Antibody substitutions at the surface of YgiN

The target is the quinol monooxygenase YgiN, from the Terrabacteria group. Its site combines a long loop, rich in acidic and nonpolar residues, with neighbouring helices and strands.

Target sequence: MLIIAGSLRVAPEDRDGYVASLDNLIRTTRAKPGCLDFVIAADPVDPGRVNLLERWESEELLAAHQATADVPEPVTEILTDTVRKYSIASVGPVF

The binder is an antibody Fv, which starts as: VH: QVQLVQSGAEVKKPGSSVKVSCKASGYTFNLLYAHWVRQAPGQGLEWIGVIMHVFYLIAYNQKFKGRATITADKSTSTAYMELSSLRSEDTAVYYCARYLYDKNSRRGTVDVWGQGTLVTVSS VL: QIQLTQSPSSLSASVGDRVTITCSASSSASYLYWYQQKPGKAPKAWIYKASTLASGVPSRFSGSGSGTDYTLTISSLQPEDFATYYCQQKKGNTYTFGGGTKVEIK

The two are predicted to dock like this:
């Protein structure tokens, strides 16, 4: 199991338009084999921040998604990102 | 002002490899989109591949998959394209190009091209 | 993989003429771009998303189309418009260029 997580920064005035431009990518990716979760969302307190979370069953299924993803051209400049891939050793209940 | 500066012309023998560099200047290279395109003498444009910054996706024209390798180094604002197992038909000008968002017009363009790198493959 | 067929491969026209270039895709594309290239120069982005002019492109240029059939039109050809024009499509993460249309001024 893999997690891809972090944040992007864009100009605050462009953030909501950028997130809206990703609707089709989100819908199509959530339907792909091995996609357990796929979230790209505006941060509720930082107007320039976009949060990203993906969960994938395997490296193979993530790679298949990456080979076929239709990523739209950005409608604004991406200023920074902190996005990383994490290989998950174990999954268990919070308690 | 953003410029893309490519490495100099190269003469290569068949079966060897070439690695072309593309350095951005004028701002931090953010790898929003970095395309590689070639043009053989008297021929049209041929897309080689792209690296897409947000998701670190690399896609290749199937014609070059297995021979072309695209990489980037954020610390030096430099993208690279390496083509292996060179043949005479790989003789071309190789371009890098990138997507640039213009803050003043608030529009994106794929309109920053390197000057091109001539690669000549001869026996 | 989508193939793009440009028509005509070349044309000659006079200053002031209306010029139309076509680009036909083998299947529907997500995005369609046009580039202008002059001899010895790198290409320049000219029209993006089928109909949006790039910065600095004269208003005599227009683009239209959707699905599989796209056009670039020059309403009144000027001497500086002689060049080769390429269409390019995006589908998924892959891109394809058309074969180009060379526009020559009589």
């Amino acid at each position: 199991m893999l997690i891809i997580a972090g944040s992007l920064r864009v100009a605050p005035e462009d953030r909501d338009g950028y997130v809206a431009s990703l609707d089709n990518l989100i819908r199509t990716t959530r339907a792909k084999p091995g996609c357990l979760d796929f979230v790209i969302a505006a941060d509720p307190v930082d107007p320039g921040r976009v949060n990203l979370l993906e969960r994938w069953e395997s490296e193979e299924l993530l790679a298949a998604h990456q080979a076929t993803a239709d990523v739209p051209e950005p409608v604004t400049e991406i200023l920074t990102d902190t996005v990383r891939k994490y290989s998950i050793a174990s999954v268990g209940p919070v308690f | 002002q953003v410029q893309l500066v490519q490495s100099g012309a190269e003469v290569k023998k068949p079966g060897s490899s070439v690695k072309v560099s593309c350095k951005a200047s004028g701002y931090t290279f953010n790898l929003l989109y970095a395309h590689w395109v070639r043009q053989a003498p008297g021929q049209g444009l041929e897309w080689i591949g792209v690296i897409m910054h947000v998701f670190y996706l690399i896609a290749y024209n199937q014609k070059f998959k297995g021979r072309a390798t695209i990489t980037a180094d954020k610390s030096t604002s430099t993208a690279y394209m390496e083509l292996s197992s060179l043949r005479s038909e790989d003789t071309a000008v190789y371009y890098c190009a990138r997507y640039l968002y213009d803050k003043n017009s608030r529009r994106g363009t794929v309109d920053v091209w390197g000057q091109g790198t001539l690669v000549t493959v001869s026996s | 993989q989508i193939q793009l067929t440009q028509s005509p491969s070349s044309l000659s026209a006079s200053v002031g003429d209306r010029v139309t270039i076509t680009c036909s895709a083998s299947s529907s594309a997500s995005y369609l771009y046009w580039y202008q290239q002059k001899p010895g120069k790198a290409p320049k982005a000219w029209i993006y998303k089928a109909s949006t002019l790039a910065s600095g492109v004269p208003s005599r240029f227009s683009g239209s189309g959707s699905g599989t059939d796209y056009t670039l039109t020059i309403s009144s050809l000027q001497p500086e418009d002689f060049a080769t024009y390429y269409c390019q499509q995006k589908k998924g993460n892959t891109y394809t260029f058309g074969g180009g249309t060379k526009v020559e001024i009589k």

Numbering runs sequentially along each chain. Antibody residues carry the label VH or VL, and unlabelled residues belong to the target. All structures and effects here are computed predictions, plausible but unverified by experiment.

The first mutant is VH p.Val54Leu, and its predicted effect is neutral for binding. In CDR-H2, the valine rests against Leu8 and Ile78. Leucine keeps only Leu8, and VH Tyr33 loses its contacts with Pro72 and Glu73. The longer side chain finds no new partner, and the starting design remains the running best.

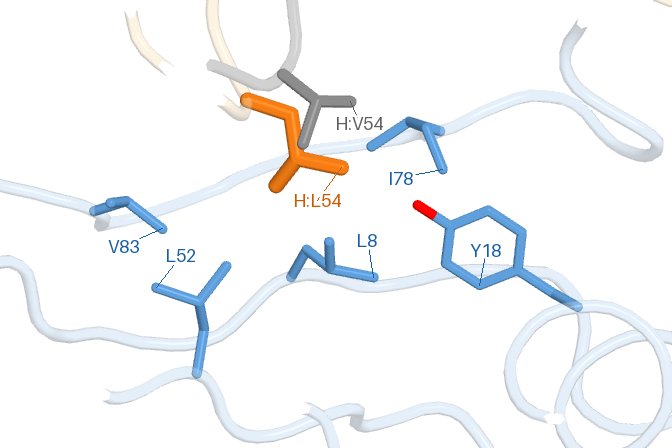
VH p.Val54Leu near Leu8 and Ile78, with the old side chain gray, the new one orange and target residues blue. Only one of the repeated predictions is pictured each time, with dashes for its possible hydrogen bonds; the discussion ignores those that don't recur across predictions.

For VH p.Tyr33Phe, the predicted binding outlook is neutral. This CDR-H1 tyrosine hydrogen-bonds to the backbone of Val71 and Pro72 and lies against Glu73 and Pro74. Phenylalanine keeps the packing without the bonds, while VH Tyr99 gains a hydrogen bond to Glu73. The hydroxyl seems dispensable here, but neutral substitutions are not carried forward.

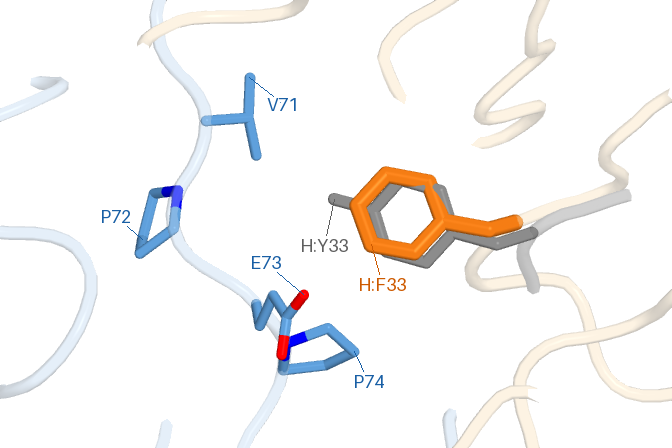
VH p.Tyr33Phe beside the target loop from Val71 to Pro74.

The VH p.Asn30Ser/p.Arg106Lys mutant is expected to keep the affinity of the running best. At VH position 30 in CDR-H1, either residue only grazes Glu77 and Ile78. In CDR-H3, the salt bridge from VH Arg106 to Asp14 disappears, and one forms between VH Lys103 and Glu13, perhaps in compensation.

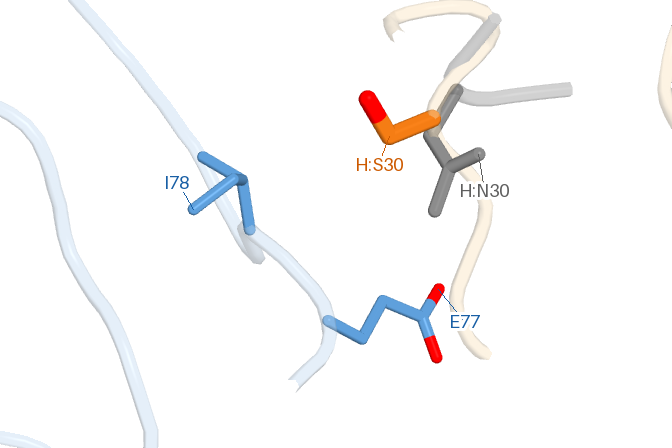
VH p.Asn30Ser near Glu77 and Ile78.

VH p.Tyr101Phe has a neutral modelled effect on binding. The CDR-H3 tyrosine lies along Val75, Thr76 and Glu77, whereas phenylalanine holds only Val75. VH Tyr33 also loses contact with Pro72 and Glu73, but a new salt bridge from VH Arg98 to Glu77 may offset these losses.

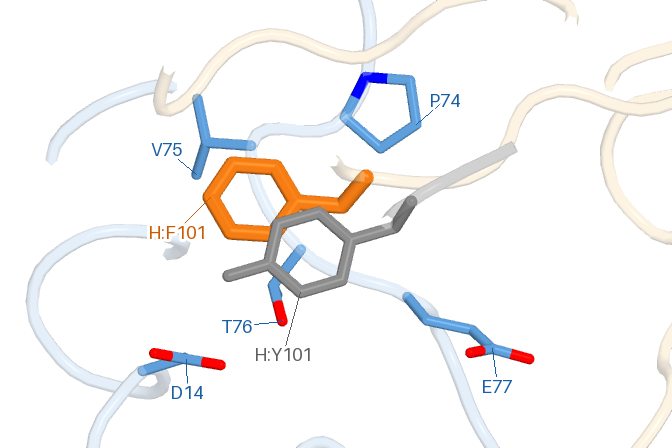
VH p.Tyr101Phe beside Val75, Thr76 and Glu77.

For VH p.Asn30Asp/p.Tyr33Trp, the computed outlook is neutral. The aspartate brings a negative charge close to Asp81. Tryptophan gives up the tyrosine's backbone hydrogen bonds but covers Val71 and Pro74, suggesting that another large ring can serve here.

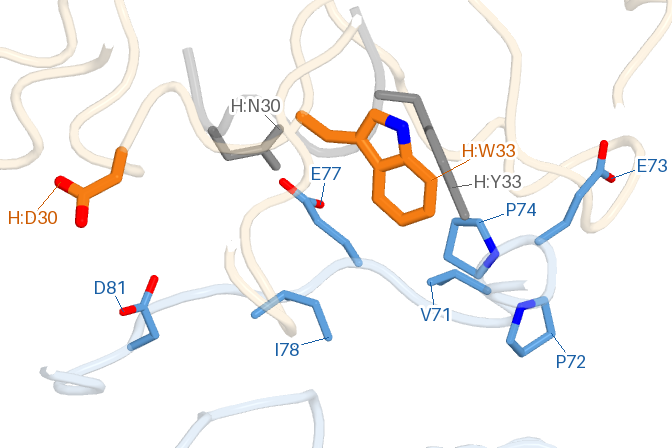
VH p.Asn30Asp/p.Tyr33Trp with Val71, Pro74 and Asp81.

The VL p.Tyr33Phe mutant is predicted to match the running best in affinity. This CDR-L1 tyrosine touches and hydrogen-bonds to Glu73, while phenylalanine has no lasting contact. Elsewhere, framework residue VH Lys74 gains a bond to the Val83 backbone. The lost interaction appears either minor or compensated.

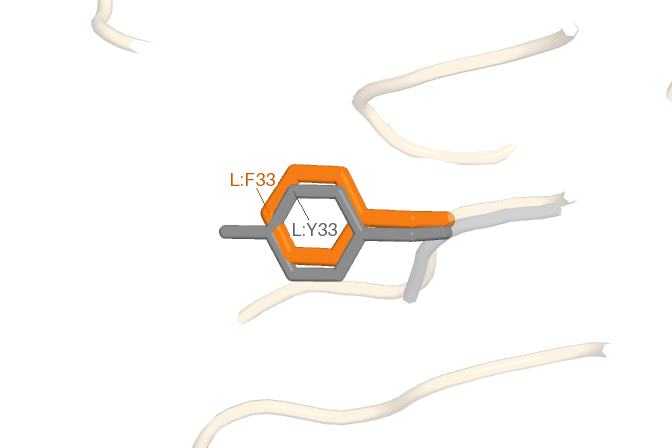
VL p.Tyr33Phe, with the old binder laid onto the new pose and no target residue close enough to draw.

The predicted effect of VH p.Leu32Tyr is favorable for binding. In CDR-H1, leucine touches Pro74. Tyrosine instead reaches Ile78 and Asp81, hydrogen-bonding to both the backbone and side chain of the latter. VH Lys103 gains a salt bridge to Glu13, and VH Tyr33 loses its bond to Pro72. A longer side chain with a polar tip plausibly suits this partly nonpolar, partly acidic patch. This mutant becomes the running best.

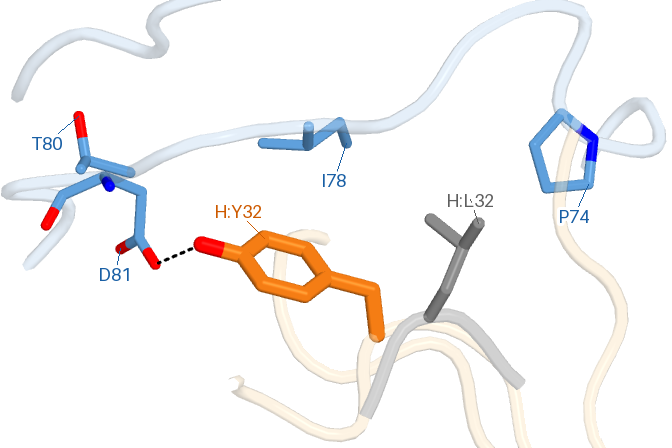
VH p.Leu32Tyr with Pro74, Ile78 and Asp81.

For VH p.Tyr33His, the modelled binding outlook is negative. Tyrosine sits against Glu73 and Pro74 in the running best, but histidine merely brushes Pro72 and Pro74. Since phenylalanine and tryptophan are tolerated in the starting design, the smaller, more polar ring probably covers the loop too poorly. Tyrosine stays.

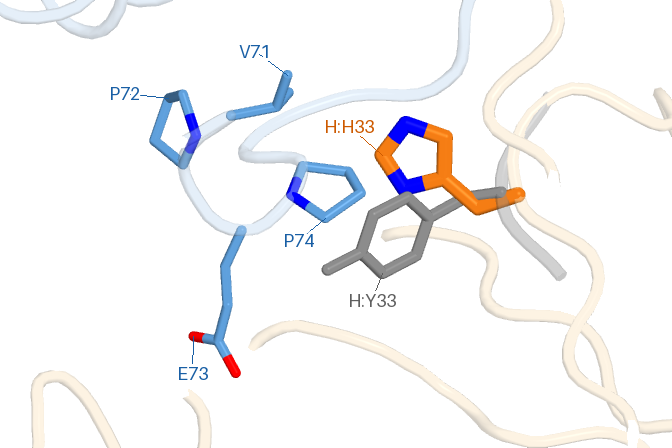
VH p.Tyr33His beside Pro72, Glu73 and Pro74.

The VH p.Tyr33Asn/p.Tyr101Ile mutant is expected to lose affinity for the target. Asparagine loses Glu73 and scarcely reaches Pro74, while isoleucine retains Val75 and Thr76 and adds Pro74. The contact of VH Leu57 with Val71 and the salt bridge to Glu13 also go. Losing the ring at VH position 33 is a plausible cause, though the pair does not isolate it. Neither substitution is kept.

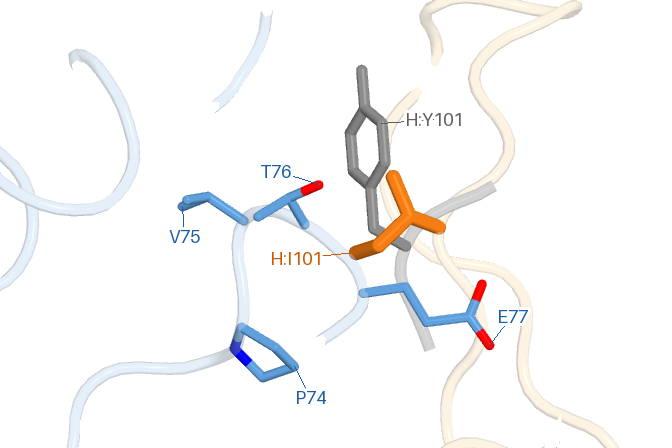
VH p.Tyr101Ile beside Pro74, Val75 and Thr76.

VH p.Phe55Val/p.Tyr101His has a strongly unfavorable computed effect on binding. Beforehand, VH Phe55 in CDR-H2 meets Leu22 and Leu25, and VH Tyr101 meets Val75 and Thr76. The mutant cannot be placed reliably on the target, so there are no new contacts to interpret. Shrinking both side chains may remove too much packing, and the pair is dropped.

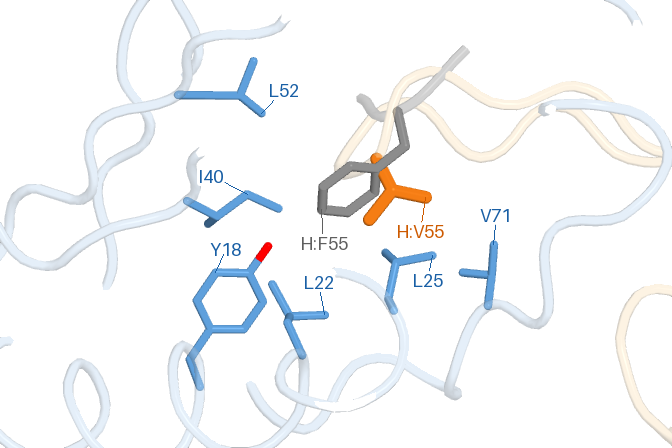
VH p.Phe55Val near Leu22, Leu25 and Ile40.

For VH p.Tyr99Ala, the predicted outlook is strongly negative. This CDR-H3 tyrosine presses against Glu73 and Pro74, and with alanine the model finds no dependable arrangement of the complex. A methyl group is presumably too small to support the loop. The running best stands.

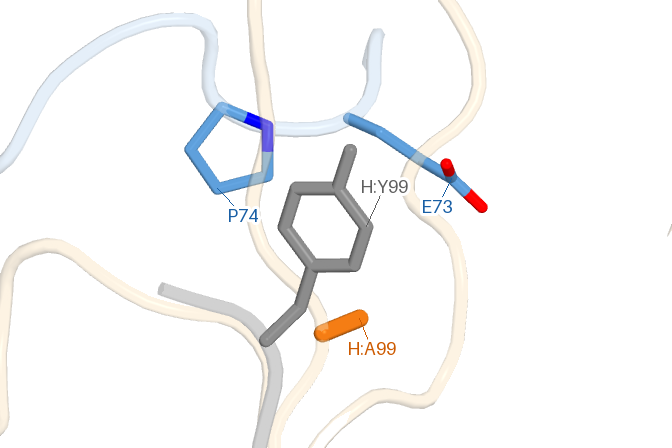
VH p.Tyr99Ala laid onto the earlier design's pose, beside Glu73 and Pro74.

The VH p.Tyr99His mutant is predicted to gain a great deal of affinity. Histidine keeps the packing against Pro74 but not Glu73, and the antibody shifts on the target. VH Leu31 now meets Ile78, Leu79 and Thr80. Meanwhile, VH Tyr32 loses Ile78 and its bond to the Asp81 side chain, and VH Tyr33 loses Glu73. A compact ring may allow this new seating while preserving support that alanine cannot give. This mutant becomes the running best.

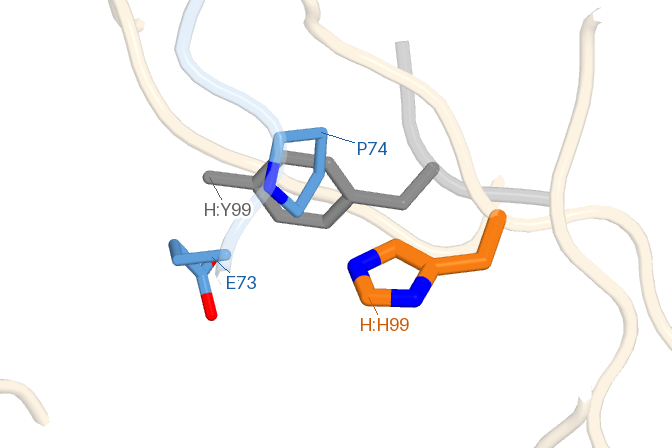
VH p.Tyr99His beside Glu73 and Pro74.

The modelled effect of VH p.Phe55Leu/VL p.Tyr31Leu is favorable for binding. VH Phe55 contacts Leu8, Leu22, Leu25, Ile40 and Leu52, of which leucine retains only Leu52. In CDR-L1, VL Leu31 settles against Glu73, where the tyrosine has no stable contact, and VL Asn93 gains a hydrogen bond to Asp70. Gains along the loop may outweigh the lost packing, but neither substitution can be credited alone. Both join the running best.

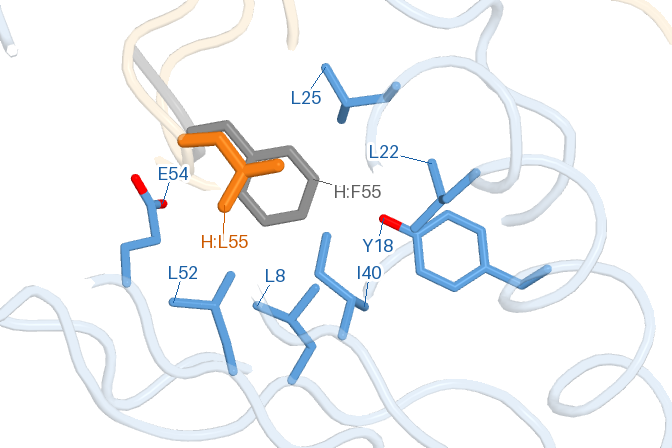
VH p.Phe55Leu among Leu8, Leu22, Leu25, Ile40 and Leu52.

For VH p.Val54Leu/p.Asn104Glu, the computed binding outlook is neutral. Leucine keeps the valine's contact with Asp81 and adds Leu8, while VH Leu31 loses Leu79. At VH position 104 in CDR-H3, neither residue engages the target steadily. The exchange looks even, and the running best is unchanged.

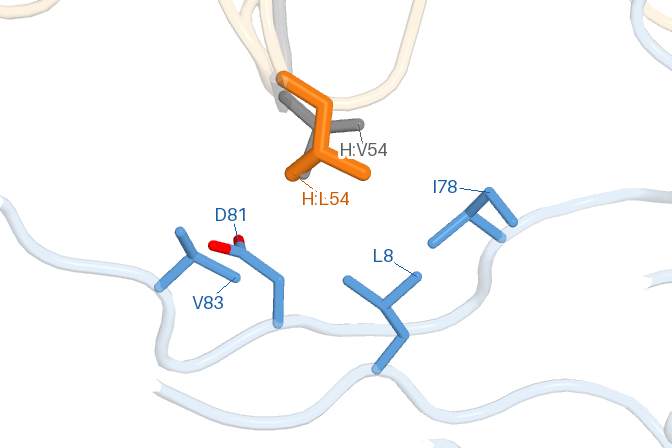
VH p.Val54Leu near Leu8, Ile78 and Asp81.

The VH p.Tyr33His/VL p.Ala29Ser mutant is expected to lose a great deal of affinity. VH Tyr33 now covers Val71, Pro72 and Pro74 and bonds to the Pro72 backbone, and histidine keeps none of this. VH Asn30, VH Val50 and VH Met52 also lose contacts, which new ones from VH Tyr32, VH Tyr101 and VL Lys90 apparently cannot replace. VL position 29, in CDR-L1, has no steady contact either way. Given its earlier result alone, histidine is the likelier cause. The pair is discarded.

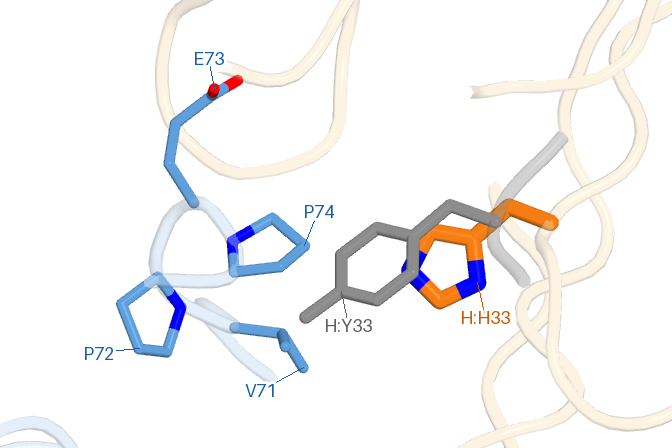
VH p.Tyr33His beside Val71, Pro72 and Pro74.

VH p.Leu31His has a neutral predicted effect on binding. Both side chains lie along Ile78 to Asp81 from CDR-H1, and histidine adds hydrogen bonds to Asp81 and the Ile78 backbone. These bonds may only repay the cost of stripping water from a polar ring. Leucine stays.

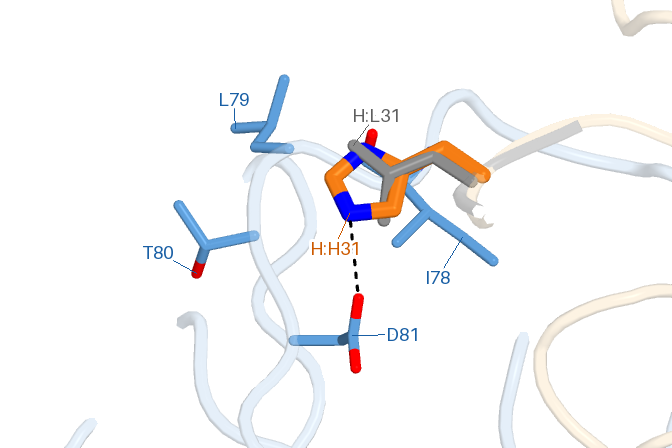
VH p.Leu31His along Ile78, Leu79, Thr80 and Asp81.

The best design overall carries VH p.Leu32Tyr/p.Phe55Leu/p.Tyr99His and VL p.Tyr31Leu. It is predicted to bind far better than the start, and its interface is modelled with confidence.

Final sequence: VH: QVQLVQSGAEVKKPGSSVKVSCKASGYTFNLYYAHWVRQAPGQGLEWIGVIMHVLYLIAYNQKFKGRATITADKSTSTAYMELSSLRSEDTAVYYCARHLYDKNSRRGTVDVWGQGTLVTVSS VL: QIQLTQSPSSLSASVGDRVTITCSASSSASLLYWYQQKPGKAPKAWIYKASTLASGVPSRFSGSGSGTDYTLTISSLQPEDFATYYCQQKKGNTYTFGGGTKVEIK

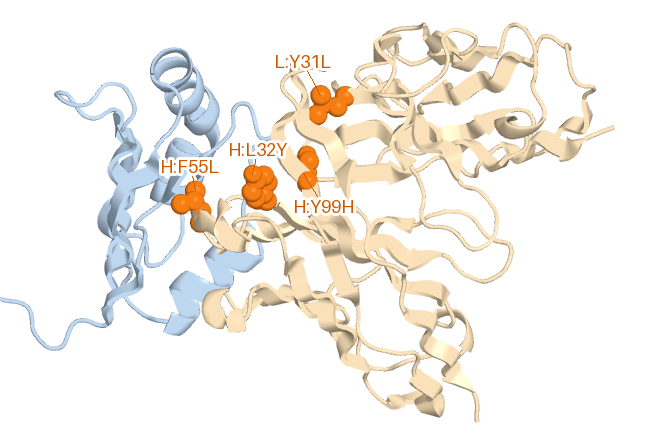
The whole final complex, with the target pale blue, the binder pale orange and side chains that differ from the start as orange spheres.

The predictions favor a binder that follows the target from Asp70 to Asp81. They prefer a large aromatic ring at VH position 33 against Val71 and the prolines, and a compact histidine at VH position 99, which in the final model touches Pro74 and hydrogen-bonds to Glu73. Tyrosine or phenylalanine suits VH position 101 beside Val75, and leucine or histidine suits VH position 31 along Ile78 to Asp81. Tyrosine is favored over leucine at VH position 32, although its initial contacts do not persist.

Around this core, the favored design meets Glu73 with VL Lys90 and VL Tyr95, and Asp70 with VL Asn93, giving the acids charged or polar partners, though no mutant tests these positions. Leucines at VH position 55 and VL position 31 are favored as a pair. The predictions argue against histidine, and probably asparagine, at VH position 33, against alanine at VH position 99, and against combining VH Val55 with VH His101. Across these mutants, the fit of side chains along the loop appears to matter more than an added hydrogen bond.